A nanobody against a Bacteroidaceae GNAT family N-acetyltransferase

The starting design is a 117-residue nanobody that lies mainly across the strands of its target, a GNAT family N-acetyltransferase from Bacteroidaceae. All structures here are computer models, and the binding effects are predicted from them rather than measured.

Target sequence: MTEEALRTIDTLIIAFAANKPIGFMCIQDQKIEALFLAPGHIGKGIGKRLIRLAINRYKAFYIDVNEQNAQATDIYRHLGFEVFRRNETDSQGNPFPILHMQLKLHKGGR

Starting nanobody: QVQLVESGGGLVQPGGSLRLSCAASRSIFRVNEVGWYRQAPGKERESVASHIKFLPTNYADSVKGRFTISRDNAKNTVYLQMNSLKPEDTAVYYCTTRRSIDLPKSWGQGTQVTVSS

Numbering is sequential along each chain, with no antibody scheme. CDR2 covers a hydrophobic patch around target F24 and F36, while CDR3 makes backbone hydrogen bonds with target L35 and N66. R30 in CDR1 forms a salt bridge with target D10, and the nanobody's N-terminus meets the target loop at S91 and Q92.

The first mutant is F54->I + L55->V. Binder F54 rests on target L12, I14 and F24, and binder L55 on target P21, I22, G23 and A38. After these mutations, the binder is predicted to hold on far more loosely than the starting design. No reliable pose emerges. Two smaller, beta-branched side chains may cover the patch poorly.

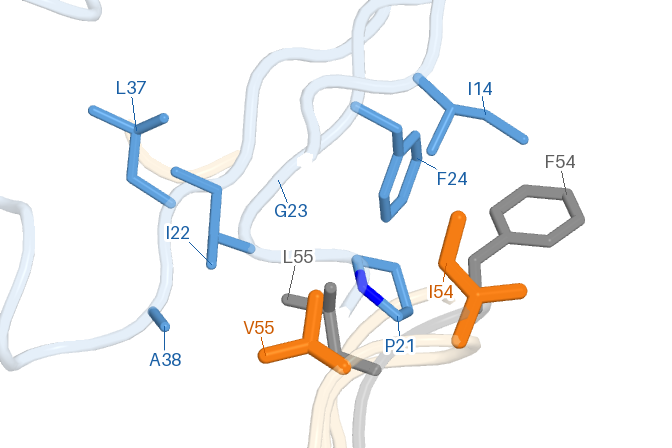
F54->I + L55->V near target I14, P21, F24 and A38, with old side chains gray, new ones orange and target residues blue. Only one of the repeated predictions is pictured each time, with dashes for its possible hydrogen bonds; some don't hold up in repeat predictions, and the text doesn't count them.

R99->Q + S106->G changes an arginine that forms salt bridges with target E33 and D64, close to target K31, and a serine touching target Q92. Predicted binding stays about level, so neither is kept. The glutamine hydrogen-bonds to the backbone of target E33, and the glycine only grazes target Q92. That bond and relief from lysine's like charge may offset the lost salt bridges.

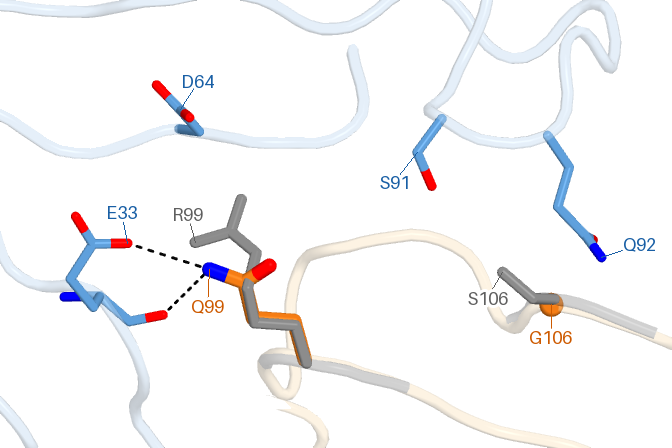
R99->Q + S106->G beside target E33, D64, S91 and Q92.

N58->Y alters a CDR2 residue with no lasting target contact. It is likely neutral for binding and is set aside. The tyrosine finds no steady partner either, presumably because it lies outside the interface.

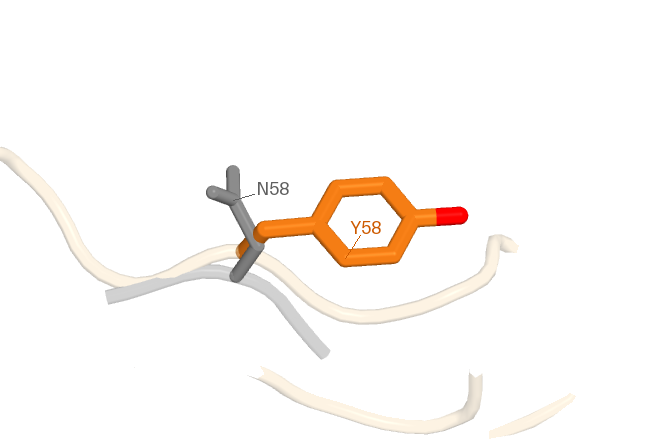
N58->Y, with no target residue near enough to draw.

F54->T removes the ring lying against target L12, I14 and F24. Its predicted effect is to weaken binding. Threonine makes no persistent contact, and is probably too small and polar for this surface.

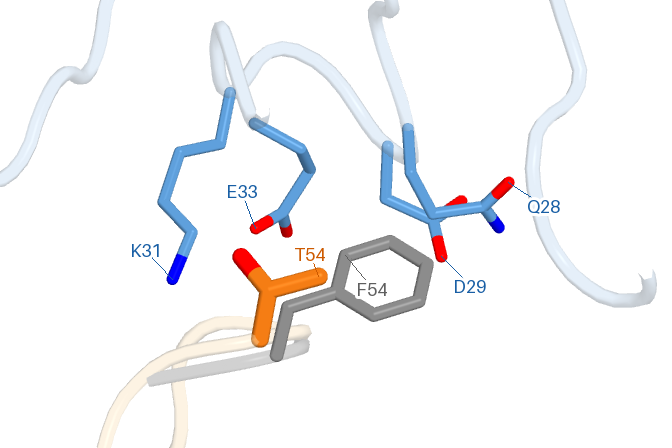
F54->T near target Q28, D29, K31 and E33, with the old binder superposed on the new pose.

I52->W + P56->M replaces an isoleucine seated on target F24 and F36 and a proline that brushes target P21. The modelled interface is far less stable, with no convincing pose. Tryptophan may crowd the target's rings, or CDR2 may need proline's stiffness.

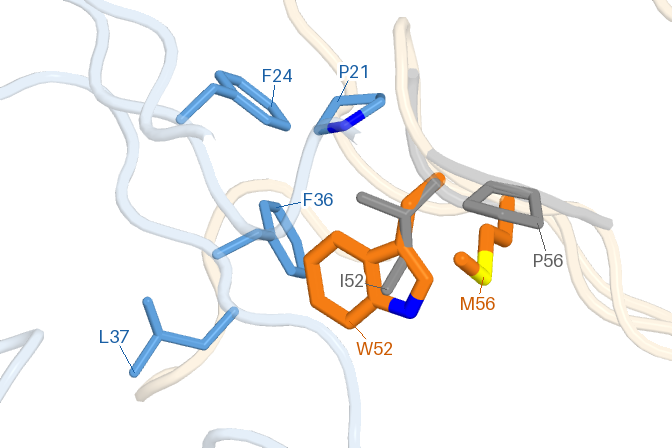
I52->W + P56->M overlaid on the earlier pose, near target P21, F24, F36 and L37.

In N32->V + L103->F, the original asparagine touches target F24 and F36, and the leucine touches target D64, V65 and I98. This mutant is expected to grip far more loosely than the starting design. It has no dependable pose, so contacts cannot tell us which mutation is responsible.

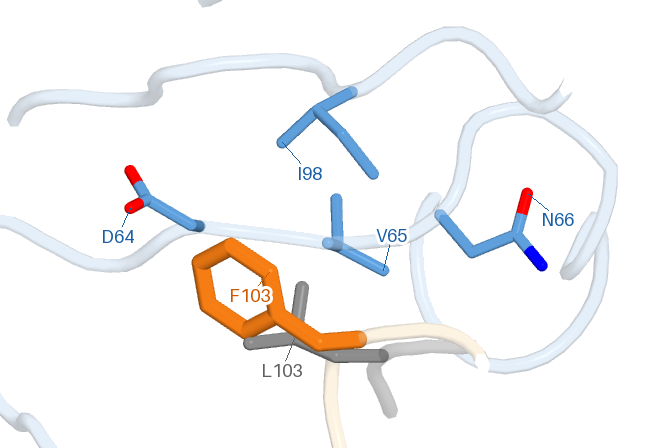
L103->F overlaid on the earlier pose, near target D64, V65, N66 and I98.

K53->F replaces a lysine lying against target F24. Predicted binding goes down. The new ring keeps that contact and binder V31 gains target F24 and C26, but binder N32 leaves target F24, and hydrogen bonds from binder V2 and R30 are lost. The ring may disturb how its neighbours sit.

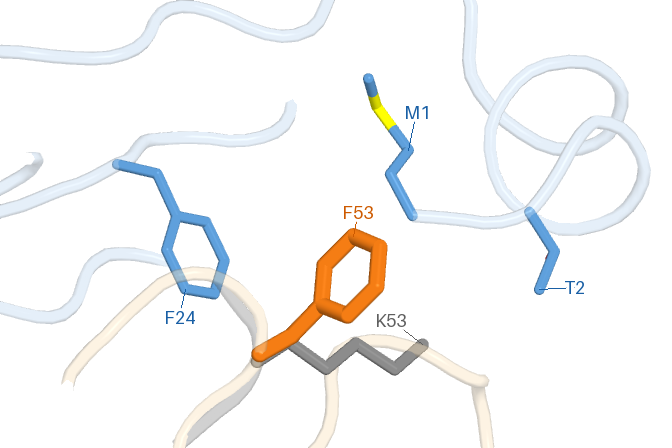
K53->F beside target M1, T2 and F24.

I101->M + D102->N changes the middle of CDR3. The isoleucine touches target L35 and F36; the aspartate touches target V65 and A72 and hydrogen-bonds to target N69 and Y76. The pair is likely beneficial for binding, and this becomes the best design so far. Methionine additionally reaches target L37 and I42, while asparagine loses target V65 but keeps the hydrogen bonds. Longer hydrophobic reach or avoiding a partly buried charge could explain the gain.

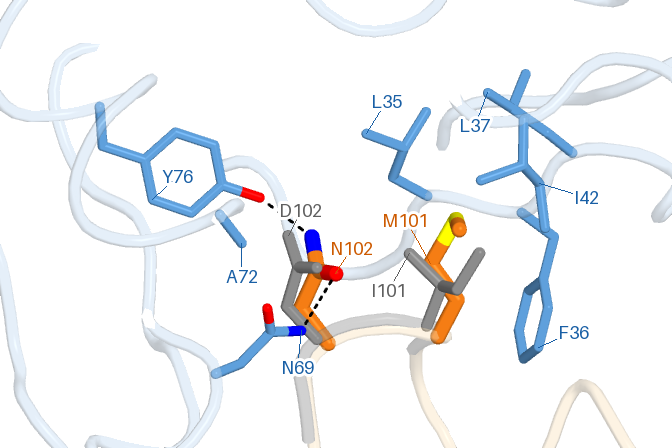
I101->M + D102->N among target L35, L37, I42, N69 and Y76.

On that background, I52->W + F54->M changes the residue touching target F24 and F36 and the ring over target L12, I14 and F24. The computed effect is to weaken binding greatly. Tryptophan loses target F24, methionine loses target L12, and binder R30's salt bridge disappears. CDR2 seems to need particular shapes as well as hydrophobicity.

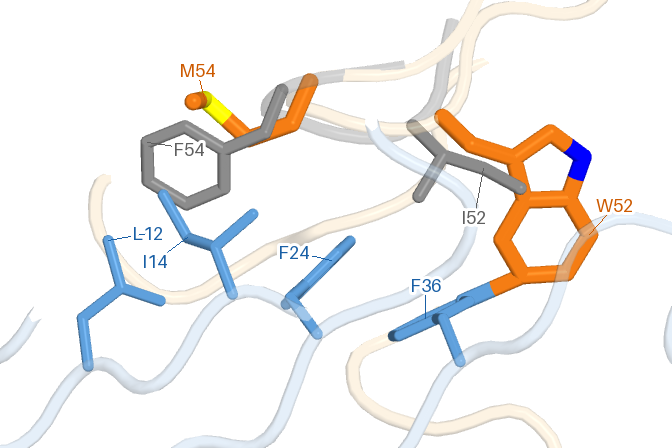
I52->W + F54->M against target L12, I14, F24 and F36.

R30->E + L55->Y alters the arginine bonded to target D10 and Q28 and the leucine against target P21, I22 and A38. The predicted interface is much less stable, and the pose is uncertain. Repulsion between glutamate and target D10 is a reasonable suspect, though the tyrosine may contribute.

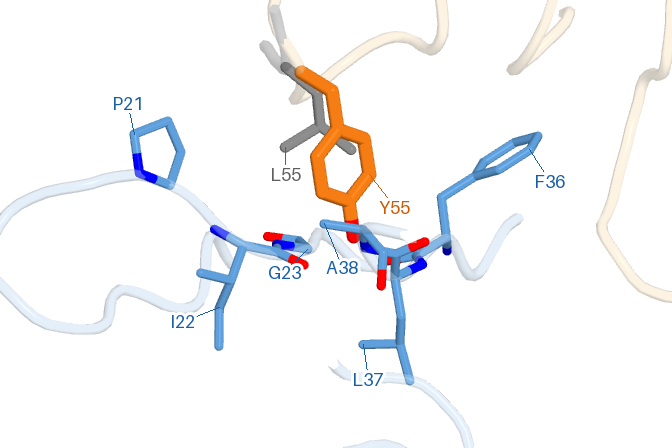
L55->Y overlaid on the earlier pose, near target P21, I22, F36 and A38.

L103->F alone enlarges the side chain on target D64, V65 and I98. The binder is predicted to hold on more loosely than the best design so far. The ring adds target N66, but binder V2 loses its hydrogen bonds to target S91 and Q92. The bulk may shift the nanobody enough to loosen its N-terminus.

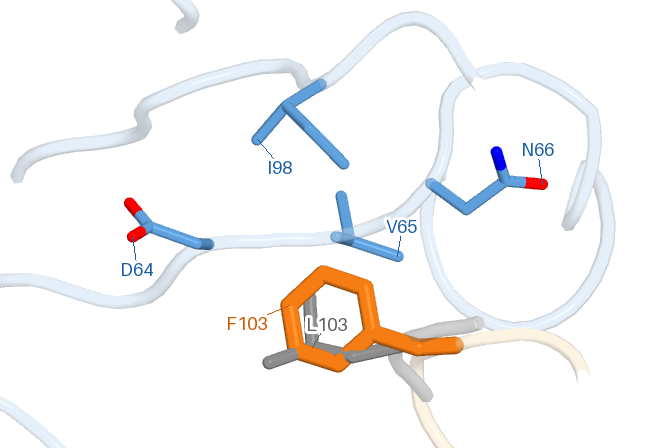
L103->F beside target D64, V65, N66 and I98.

S27->H + S106->G replaces two serines, the first without a steady partner and the second against target Q92. Computed binding stays roughly put, and neither is kept. Histidine makes no lasting contact and glycine merely skims target Q92, suggesting that both serines contribute little.

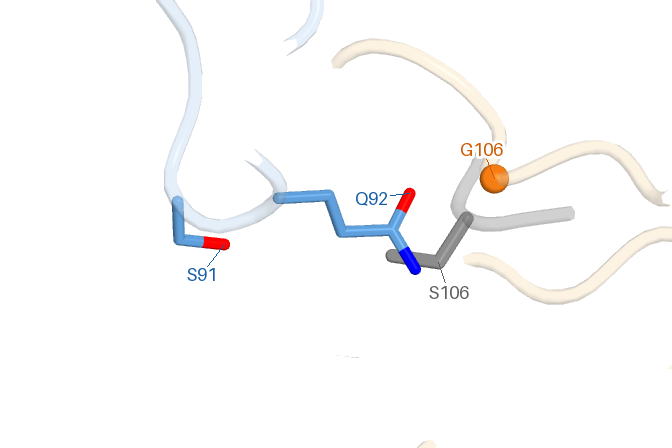
S106->G beside target S91 and Q92.

F54->G + L103->F strips the ring from target L12, I14 and F24 and enlarges the residue on target D64, V65 and I98. This is likely very detrimental to binding. The new phenylalanine keeps leucine's partners, but glycine hardly reaches the target and binder I52 loses target F24. Since L103->F alone costs less, losing the CDR2 ring probably adds to the damage.

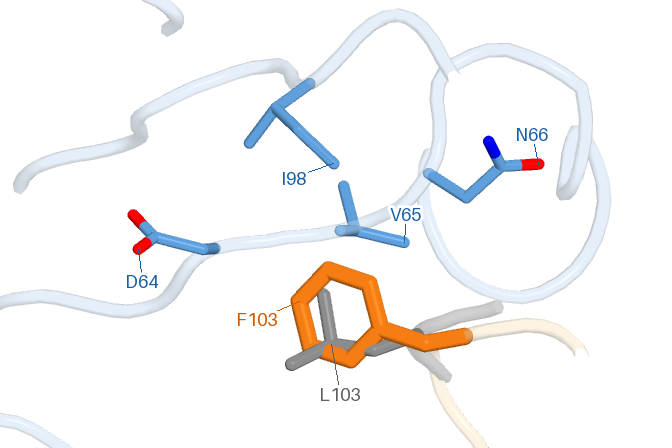
The L103->F mutation of this pair, near target D64, V65, N66 and I98.

F29->I + K53->R changes a CDR1 residue with no regular target contact and the lysine on target F24. The predicted effect is to strengthen binding, and both are carried forward. Isoleucine still has no steady partner, arginine remains on target F24, and binder N102 picks up target V65. These contacts do not really explain the gain.

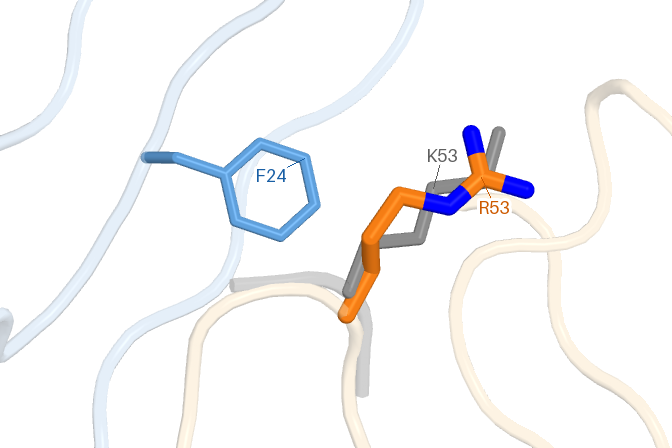
K53->R beside target F24.

L103->K puts a charge where leucine meets target D64, V65 and I98. The modelled interface is far less stable. Lysine only brushes target D64 and N66, forming no salt bridge, and the binder's N-terminus loses contacts. Despite the nearby acid, this site appears to prefer a nonpolar side chain.

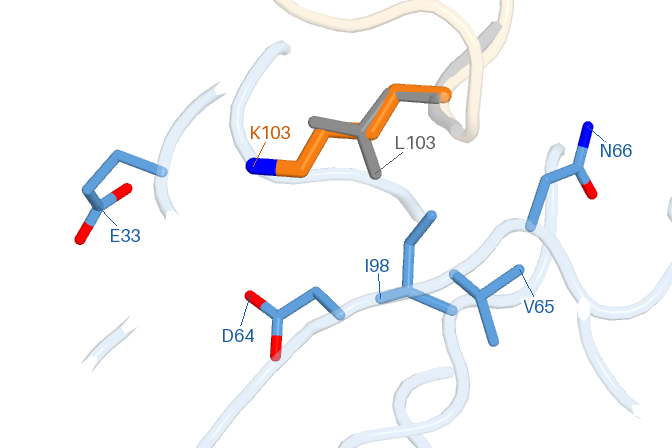
L103->K near target E33, D64, V65, N66 and I98.

R53->K + N102->I restores lysine where arginine touches target F24 and replaces the asparagine hydrogen-bonded to target Y76. The expected hold is looser than that of the best design so far. Lysine keeps its contact, and isoleucine touches target I63, V65 and Y76 but cannot make the side-chain hydrogen bond. That loss, the reversion or both may be responsible.

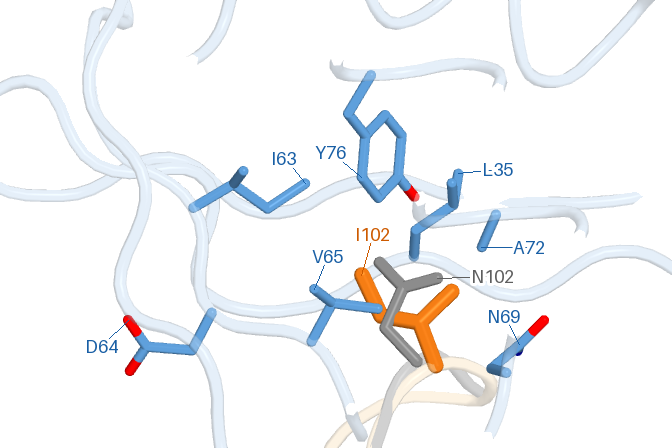
N102->I among target I63, V65, N69, A72 and Y76.

L55->F enlarges the leucine resting on target P21, I22 and A38. Predicted binding goes up, and the mutation is kept. The ring retains those partners and adds target G23, F24, F36 and L37, while binder F54 gains target P21. Broader hydrophobic coverage probably outweighs binder R98's lost contact with target F36.

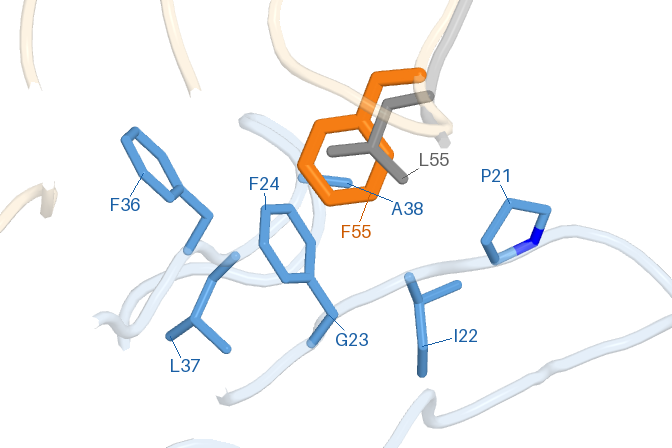
L55->F against target P21, G23, F24, F36, L37 and A38.

I52->W + N102->S changes the isoleucine on target F24 and F36 and the asparagine against target V65 and Y76. The pair is likely to harm binding greatly. Tryptophan trades target F24 for L37 and P39, serine hydrogen-bonds to the backbone of target D64 instead of target Y76, and binder F54, F55 and M101 each lose some contact. The bulky indole may unseat its neighbours, though the serine could share the blame.

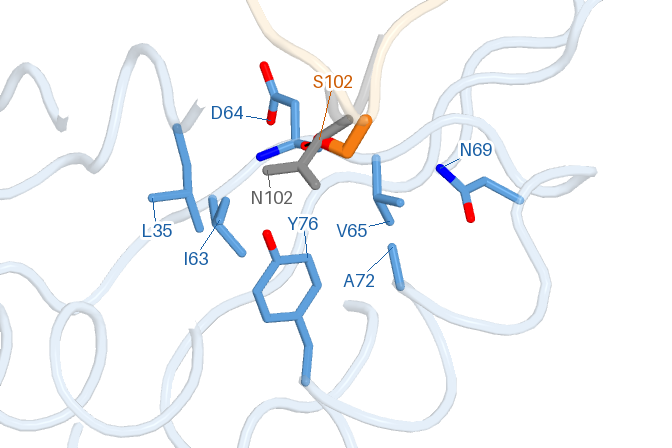
N102->S near target D64, V65, N69 and Y76.

L103->G removes the side chain lying on target D64, V65 and I98. The interface is predicted to be less stable. Glycine makes only glancing contact with target N66, presumably leaving leucine's space unfilled.

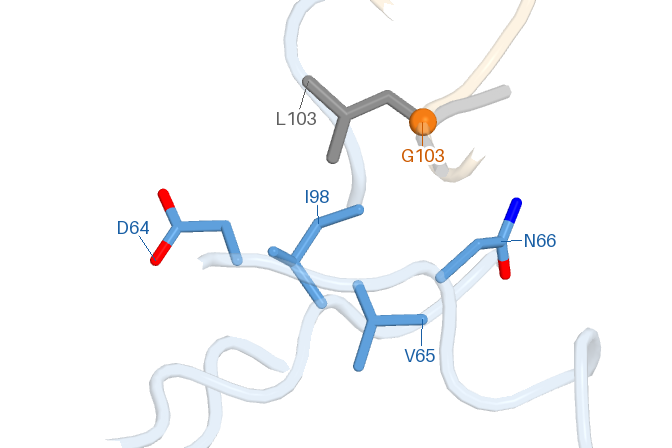
L103->G beside target D64, V65, N66 and I98.

The best design overall carries F29->I + K53->R + L55->F + I101->M + D102->N. It is predicted to bind far better than the start, and its interface is modelled with confidence.

Final nanobody: QVQLVESGGGLVQPGGSLRLSCAASRSIIRVNEVGWYRQAPGKERESVASHIRFFPTNYADSVKGRFTISRDNAKNTVYLQMNSLKPEDTAVYYCTTRRSMNLPKSWGQGTQVTVSS

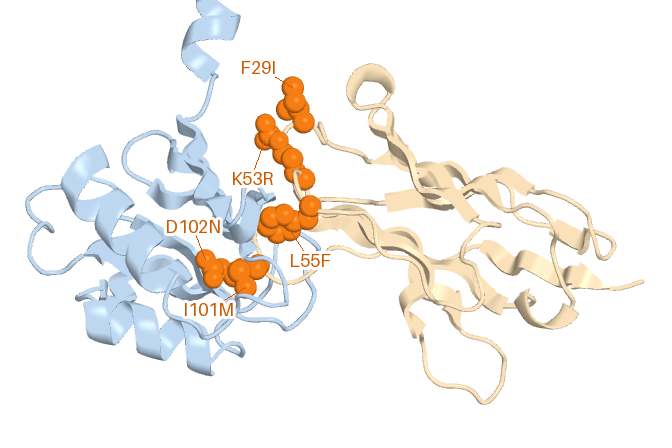
The final complex, with the target pale blue, the binder pale orange and side chains that differ from the start as orange spheres.

The predictions favor a binder that closely covers the hydrophobic surface around target F24 and F36. In CDR2, that means phenylalanine at 54 and 55, each supported by a single mutation, alongside isoleucine at 52. Arginine is favored at binder position 53, although its gain comes together with isoleucine at 29.

In CDR3, they favor keeping the backbone hydrogen bonds to target L35 and N66, with a long hydrophobic methionine at 101 paired with a neutral asparagine at 102 that bonds to target Y76. Binder position 103 suits a medium-sized nonpolar residue, since leucine does better than phenylalanine, lysine and glycine. The best design also keeps binder R30 paired with target D10, and its N-terminus against target S91 and Q92.

The models argue against shrinking binder F54, putting phenylalanine at 53 or departing from leucine at 103. Tryptophan at 52 and charge reversal at 30 also look unfavorable, though both appear only alongside other mutations. The mutations tried at binder positions 27, 58, 99 and 106 make little predicted difference.